# Designing a nanobody against gamma-glutamylcyclotransferase

The target is a bacterial gamma-glutamylcyclotransferase: MEDNLAEQVTIFFYGLFMDPEALEAKGLRPSRSRQAYVERFALILGARATLRPGGEGRVYGTIMRLTHAEVDQLYSEPSVAAYRPEPVLARLTDGTAELALCFNLPVAPQGPIGNPEYAAALQAVARKIGLPDEYIAEISR

The starting nanobody, numbered sequentially along its chain: QLQLVESGGGLVQAGGSMRLSCAASRNTYDGVMGWHRQAPGKQRELVAKITLDVTEYADSVKGRFTISRDNTKNTVYLQMNSLKVEDTAVYYCAARSLLEAERYWGQGTQVTVSS

Predicted starting complex, target first:
């Protein structure tokens, strides 16, 4: 069996890594990149971004497959080393669902010293990968 | 370890043009790249920065300078037009993650604008 599924994990990305070009630039080889969303989560934007369960909101992003070694490499970088994996149910545009891991901060970032550069970059990535306009407009808030 | 190598500085007459380049040793697509300058006796100041496709400029250079990026070459450019004597400074390339405060700097390149 040549299936690499035993060596790979599905990740839901909602930040800058939802663009596979960003991962390829770091020497990773993500596969099967597909637009997805998670329901009943909020995207919290402060100095950093994270997901929190709650509300009736929807957070868009992409799911991709990476090897465990690639995931370890990606999240060993100092800028994202605080993120920890949590399971989510990622929904595809055709209505099907796939179990994925998403990486979140254990403590949500607080308030007003936000990161407007990050928010603008996230909007640019969201436009590039074709997320809904209504969602993109909400990122800047 | 990120290394930044500037090129393109030198002497130019007022009203002229010059293009600076900054080559990065690895891809910085998910970060902030930019140019700062320091004139004699002044603090280093932001000139222009680019994050993905979003650009920002100091008021003193708007309309005259353009920052751009070529991701296939890991290179950021500063096109400087309508140069003024006041643009004379050492220009530094800078890079950082969107999530970190610490910047990586190049060694700088001198731009001298003569009247």
């Amino acid at each position: 069996m040549e299936d690499n599924l035993a060596e790979q994990v599905t990740i839901f990305f909602y930040g800058l890594f939802m663009d596979p070009e960003a991962l390829e630039a770091k020497g990773l080889r993500p596969s099967r990149s597909r637009q997805a969303y998670v329901e009943r989560f909020a995207l919290i934007l402060g100095a950093r971004a994270t997901l929190r369960p709650g509300g009736e909101g929807r957070v868009y992003g992409t799911i991709m497959r990476l090897t465990h070694a690639e995931v370890d490499q990606l999240y060993s970088e100092p800028s994202v080393a605080a993120y920890r994996p949590e399971p989510v149910l990622a929904r595809l545009t055709d209505g099907t669902a796939e179990l994925a891991l998403c990486f979140n901060l254990p403590v949500a970032p607080q308030g007003p010293i936000g990161n407007p550069e990050y928010a603008a970059a996230l909007q640019a990535v969201a436009r590039k990968i074709g997320l809904p306009d209504e969602y993109i407009a909400e990122i800047s808030r | 370890q990120l290394q930044l190598v500037e090129s393109g500085g030198g002497l130019v007459q007022a009203g002229g043009s010059m293009r600076l380049s900054c080559a990065a040793s690895r891809n910085t697509y998910d970060g902030v790249m930019g140019w700062h300058r320091q004139a004699p006796g002044k603090q280093r100041e932001l000139v222009a920065k680019i994050t993905l496709d979003v650009t920002e400029y100091a008021d003193s250079v708007k309309g005259r300078f353009t920052i751009s990026r070529d991701n296939t070459k890991n290179t950021v450019y500063l096109q400087m037009n309508s140069l003024k004597v006041e643009d004379t400074a050492v220009y530094y390339c800078a890079a950082r993650s969107l999530l970190e405060a610490e910047r990586y700097w190049g060694q700088g390149t001198q731009v001298t604008v003569s009247s």

Nothing here has been measured at the bench; structures and effects on binding alike are computed predictions.

## 1. D30Y and E100M

The complex with the D30Y/E100M candidate is predicted to be weaker than that with its parent, the starting nanobody. Acidic side chains in CDR1 and CDR3 give way to more hydrophobic ones. Neither design is placed reliably on the target, so contacts cannot explain the loss.

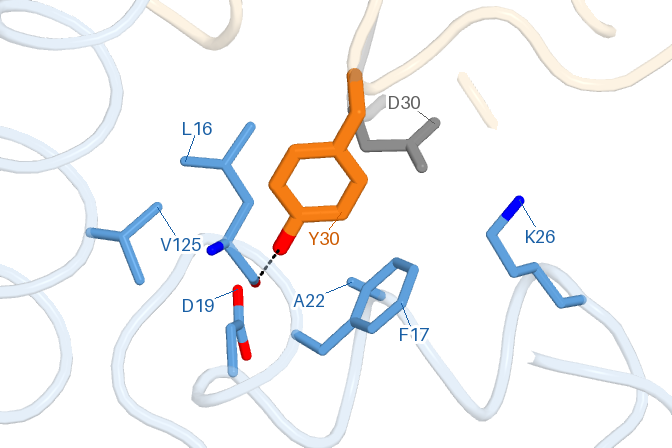
The binder's D30Y replacement, old side chain gray and new orange, with target residues including L16, F17, D19 and K26 in blue. These views use one predicted model apiece and draw its polar contacts as dashes; a bond that most other predictions lack is treated as absent in the text.

## 2. V32K

According to the structural model, V32K decreases binding. A compact, branched side chain in CDR1 becomes long and positively charged. Lysine may be harder to accommodate here, but without a dependable structure that is conjecture.

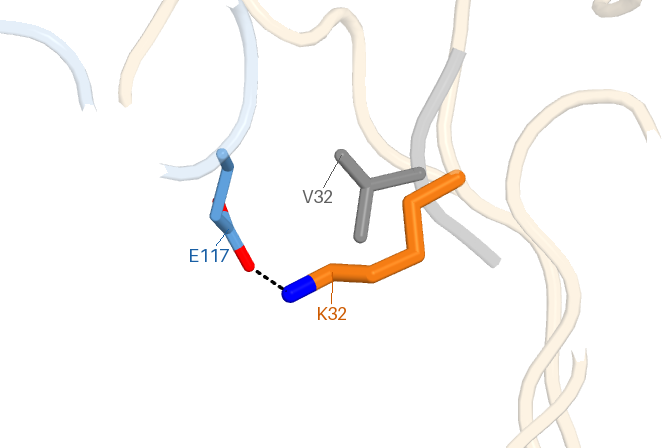
V32K on the binder, shown with target E117.

## 3. L99Y and E100W

Introduce L99Y with E100W and you get a decline in predicted binding. CDR3 gains neighbouring aromatic rings and gives up a negative charge. Such rings can bury plenty of surface, yet the nanobody still finds no definite position on the target.

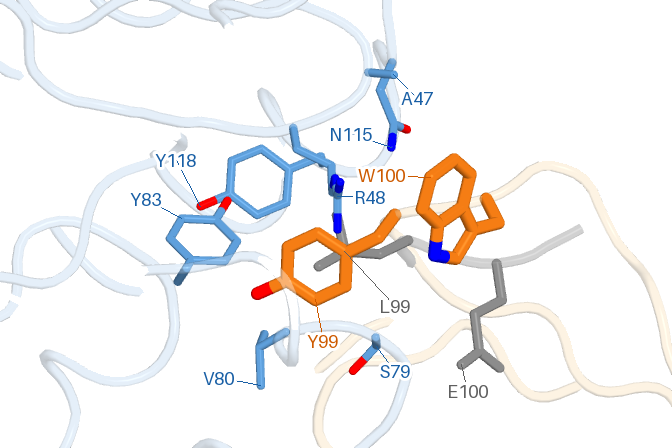
L99Y and E100W, with target residues including R48, Y83 and Y118.

## 4. V32G and L99V

Given V32G and L99V, modelled binding drops. Both trim hydrophobic bulk, removing a side chain in CDR1 and shortening one in CDR3. The complex is uncertain before and after, so there is no particular lost contact to blame.

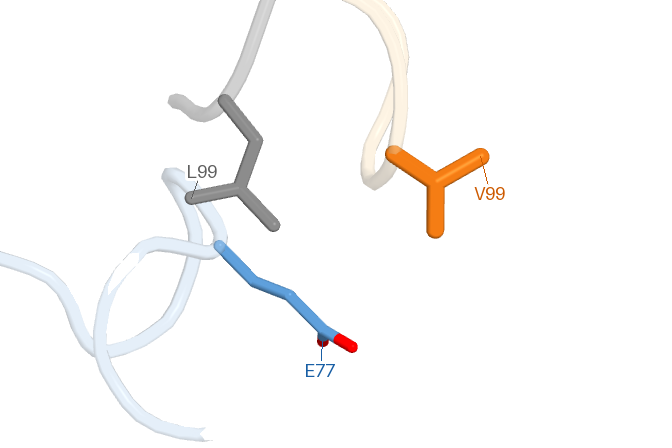
L99V and target E77, with the parent superimposed on the candidate's pose.

## 5. D30A and V32G

The computed effect of D30A with V32G is negative. CDR1 loses a charge and probably becomes more flexible, and its placement remains unresolved. Both candidates with glycine at binder position 32 fare worse, though neither tests it alone.

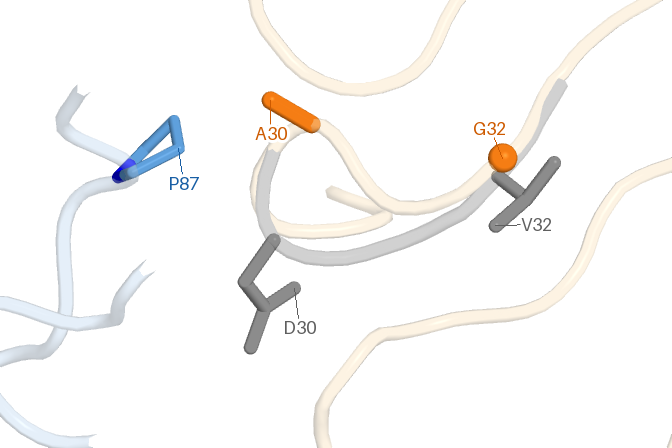
D30A and V32G with target P87, the parent overlaid on the candidate's pose.

## 6. Y29Q and L98S

The Y29Q/L98S candidate is expected to hold the target less tightly than the parent does. Polar groups replace a ring in CDR1 and a leucine in CDR3, possibly removing useful packing surface, although no trustworthy geometry shows this. The starting nanobody remains the parent.

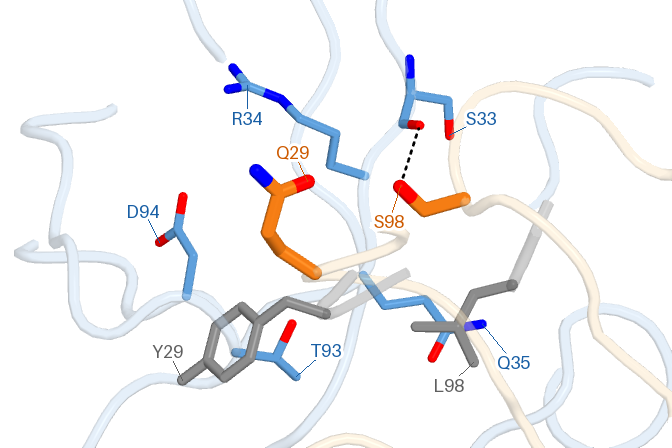
Y29Q and L98S with target S33, R34, Q35, T93 and D94, the parent superimposed on the candidate's pose.

## 7. N27S and V54I

In the model, N27S together with V54I increases binding. The nanobody now takes up a well-defined position, with S27 in CDR1 against target A25 and I54 in CDR2 against target A124.

Both alanines lie in helices, where their small side chains allow a close approach. Serine may fit more easily than asparagine, while isoleucine's extra carbon may help it reach the helix face. Their contributions cannot be separated, and both are carried forward in the new parent.

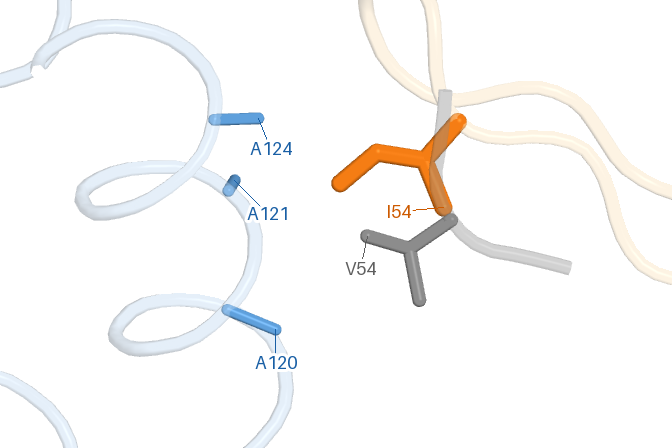
V54I with target A120, A121 and A124.

## 8. L99F

Make the replacement L99F and the result is an improvement in predicted binding. In CDR3, leucine lies against target R48, S79 and Y118; phenylalanine keeps R48 and Y118 but leaves S79. Binder Y29 also loses its hydrogen bond to target K128.

The gain therefore probably reflects the quality of the packing, since a flat ring is a good partner for both arginine and tyrosine. Tyrosine at this position fared worse earlier, but it came with E100W and in a different parent. F99 is kept.

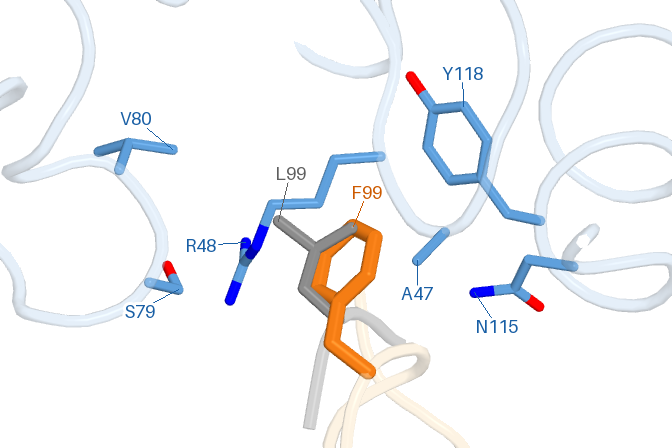
L99F with target residues including R48, S79 and Y118.

## 9. S27T and R96G

With S27T and R96G, predicted binding falls sharply. In the parent, S27 touches target A25, and R96 in CDR3 forms a salt bridge with target E117. Threonine adds a methyl group, while glycine cannot make the bridge and may loosen the loop. The candidate has no settled orientation, and either replacement could be responsible.

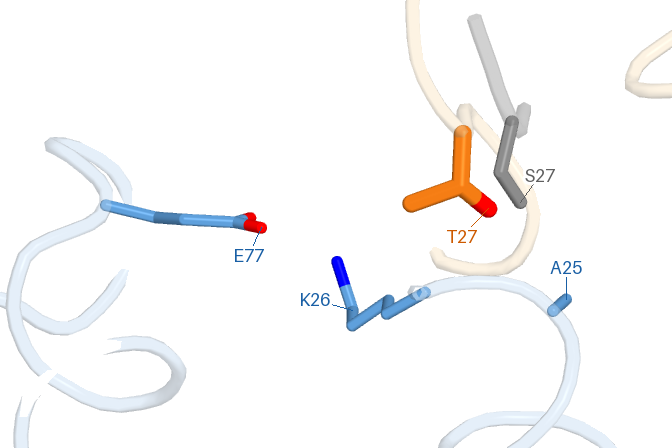
S27T with target A25, K26 and E77.

## 10. E56D and R96K

The modelled effect of E56D with R96K is strongly negative. Both preserve charge, yet the complex becomes ill-defined. The parent's E56, in CDR2, has no consistent target contact, so suspicion falls on position 96: lysine may not reproduce arginine's reach and hydrogen-bonding geometry at target E117. An indirect effect of E56D remains possible.

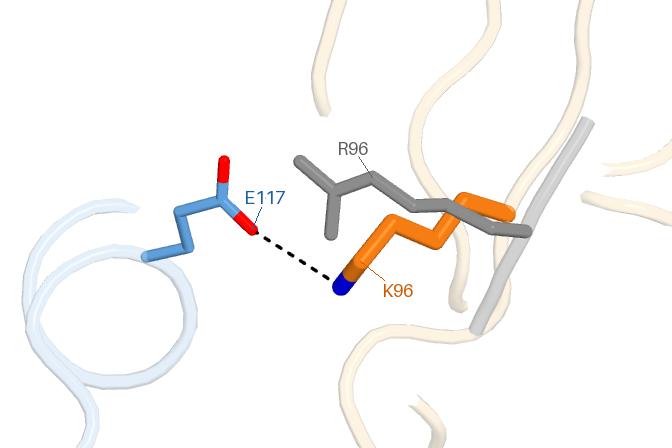
R96K on the binder, shown with target E117.

## 11. S27F and K49N

The complex with the S27F/K49N candidate is predicted to be far weaker than the parent's. A large ring replaces the serine beside target A25, and neutral asparagine replaces the CDR2 lysine that pairs with target E117. Crowding at the helix and loss of charge are both plausible causes, but the resulting structure is too uncertain to distinguish them.

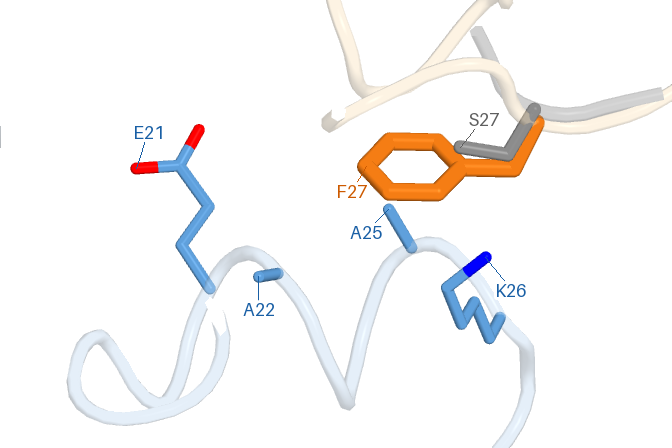
S27F with target E21, A22, A25 and K26, the candidate superimposed on the parent's pose.

## 12. K49T and I54T

According to the model, K49T with I54T greatly decreases binding. In the parent, K49 bridges to target E117, and I54 covers target A120 and A124. Threonine lacks the charge for the first role and is shorter and more polar than isoleucine in the second. No convincing arrangement survives, and the cost cannot be divided between these CDR2 replacements.

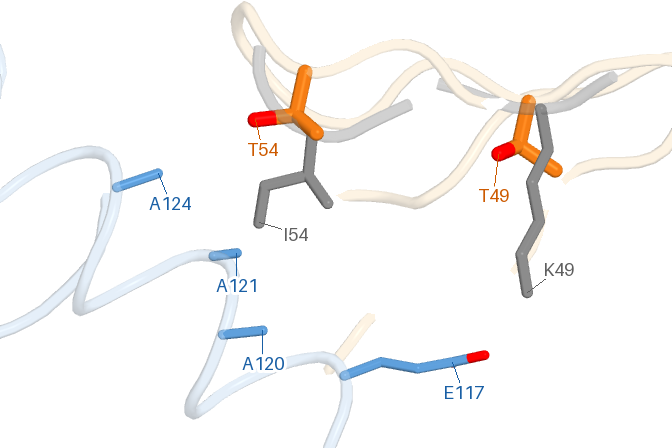
K49T and I54T with target E117, A120, A121 and A124.

## 13. S27W and R96N

Put in S27W and R96N and you get a steep decline in computed binding. Tryptophan may be too bulky for serine's place against target A25, and asparagine cannot form arginine's salt bridge to target E117. The nanobody again loses its defined position. This fits a preference for a small residue at 27 and arginine at 96, without isolating either.

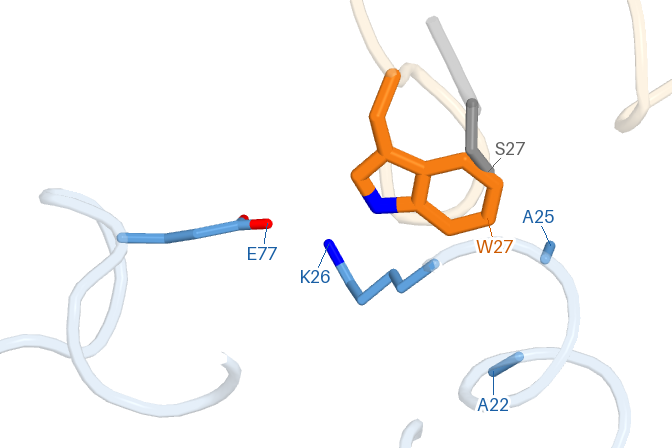
S27W with target A22, A25, K26 and E77.

## 14. L52P and L98N

Predicted binding, given L52P and L98N, drops a long way. The parent's L52 in CDR2 rests on target A121 and V125, while its L98 lies against target E117 and Y118 and makes a backbone hydrogen bond to target N115. Proline could distort CDR2, and asparagine offers CDR3 less nonpolar surface. The candidate cannot be placed reliably, so both explanations are tentative.

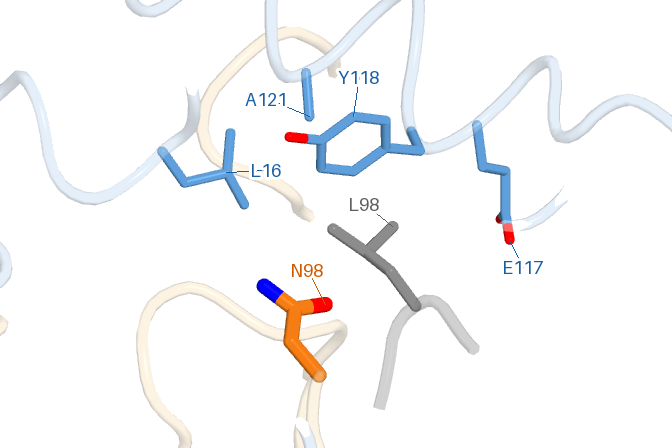
L98N with target L16, E117, Y118 and A121, the candidate overlaid on the parent's pose.

## 15. D53T

The predicted effect of D53T is strongly negative. Aspartate at this CDR2 position only grazes target A124, whereas threonine hydrogen-bonds to target D19 and K128. Elsewhere, binder F99 picks up target S79, binder I54 loses target A120, and binder D30 comes close to the like-charged target E77.

The local contacts do not explain so large a loss. Changes across the loops suggest that the nanobody shifts to a poorer overall fit, which the new hydrogen bonds fail to repay. Candidate 8 is still the parent.

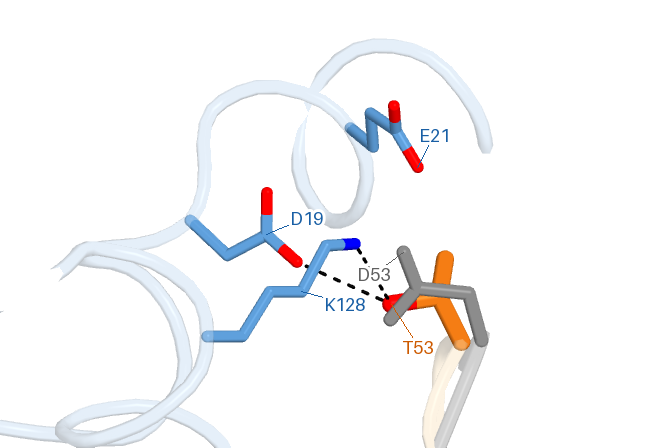
D53T with target D19, E21 and K128, the parent superimposed on the candidate's pose.

## 16. D30E and L52I

The complex with the D30E/L52I candidate is predicted to be much tighter than the parent's. Binder D30 forms a salt bridge with target K26; glutamate instead pairs with target R48 and lies against target L16 and F17, presumably thanks to its extra methylene. It also sits near target E77, a repulsion that R48 may offset. Binder I52 keeps leucine's contacts with target A121 and V125 and adds A124, suggesting that its branching suits this helix face.

Elsewhere, binder Y29 gains packing against target D19, and framework N74 gains a hydrogen bond to the backbone of target A25. Binder K49 loses its bridge to target E117, and binder L98 leaves target Y118, so neither contact appears essential. Both replacements are kept, with their individual contributions unknown.

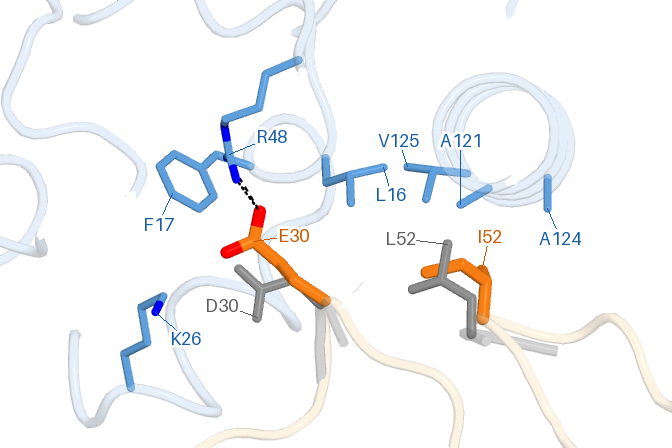
D30E and L52I with target L16, F17, K26, R48, A121, A124 and V125.

## The resulting design

Candidate 16 is the best overall, carrying N27S, D30E, L52I, V54I and L99F. Its interface is confidently modelled, and its predicted binding is far better than the starting nanobody's.

Its sequence: QLQLVESGGGLVQAGGSMRLSCAASRSTYEGVMGWHRQAPGKQRELVAKITIDITEYADSVKGRFTISRDNTKNTVYLQMNSLKVEDTAVYYCAARSLFEAERYWGQGTQVTVSS

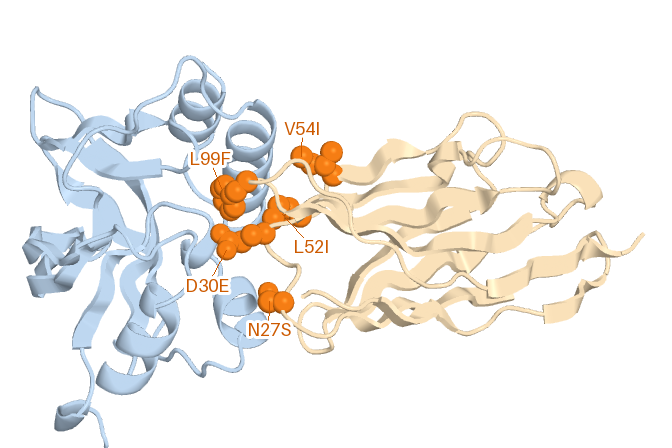
The whole final complex, with the target pale blue, the binder pale orange and side chains that differ from the start as orange spheres.

## What this target wants from a binder

The predictions favor close packing on the target's helices, supported by well-placed charges. In CDR2, that means branched hydrophobic residues, I52 and I54, covering target A120, A121, A124 and V125. In CDR1, it means a small S27 against target A25 and an acid long enough, E30, to reach target R48 while touching L16 and F17. Between them, binder Y29 hydrogen-bonds to target D19 and also rests on target E21, A22 and V125. Framework N71 and N74 add hydrogen bonds to target E21 and the A25 backbone.

In CDR3, the predictions favor R96 paired with target E117, L98 against that same glutamate with a backbone hydrogen bond to target N115, and the ring of F99 against target A47, R48 and Y118. L99F is the only gain demonstrated by a single replacement; the other preferences are inferred from contacts and paired changes.

The clearest things to avoid in the binder are threonine at 53 and, at least in the starting nanobody, lysine at 32. Less directly, the predictions argue against bulk at 27, any of the tested substitutes for R96, proline at 52, and polar side chains at 54 or 98.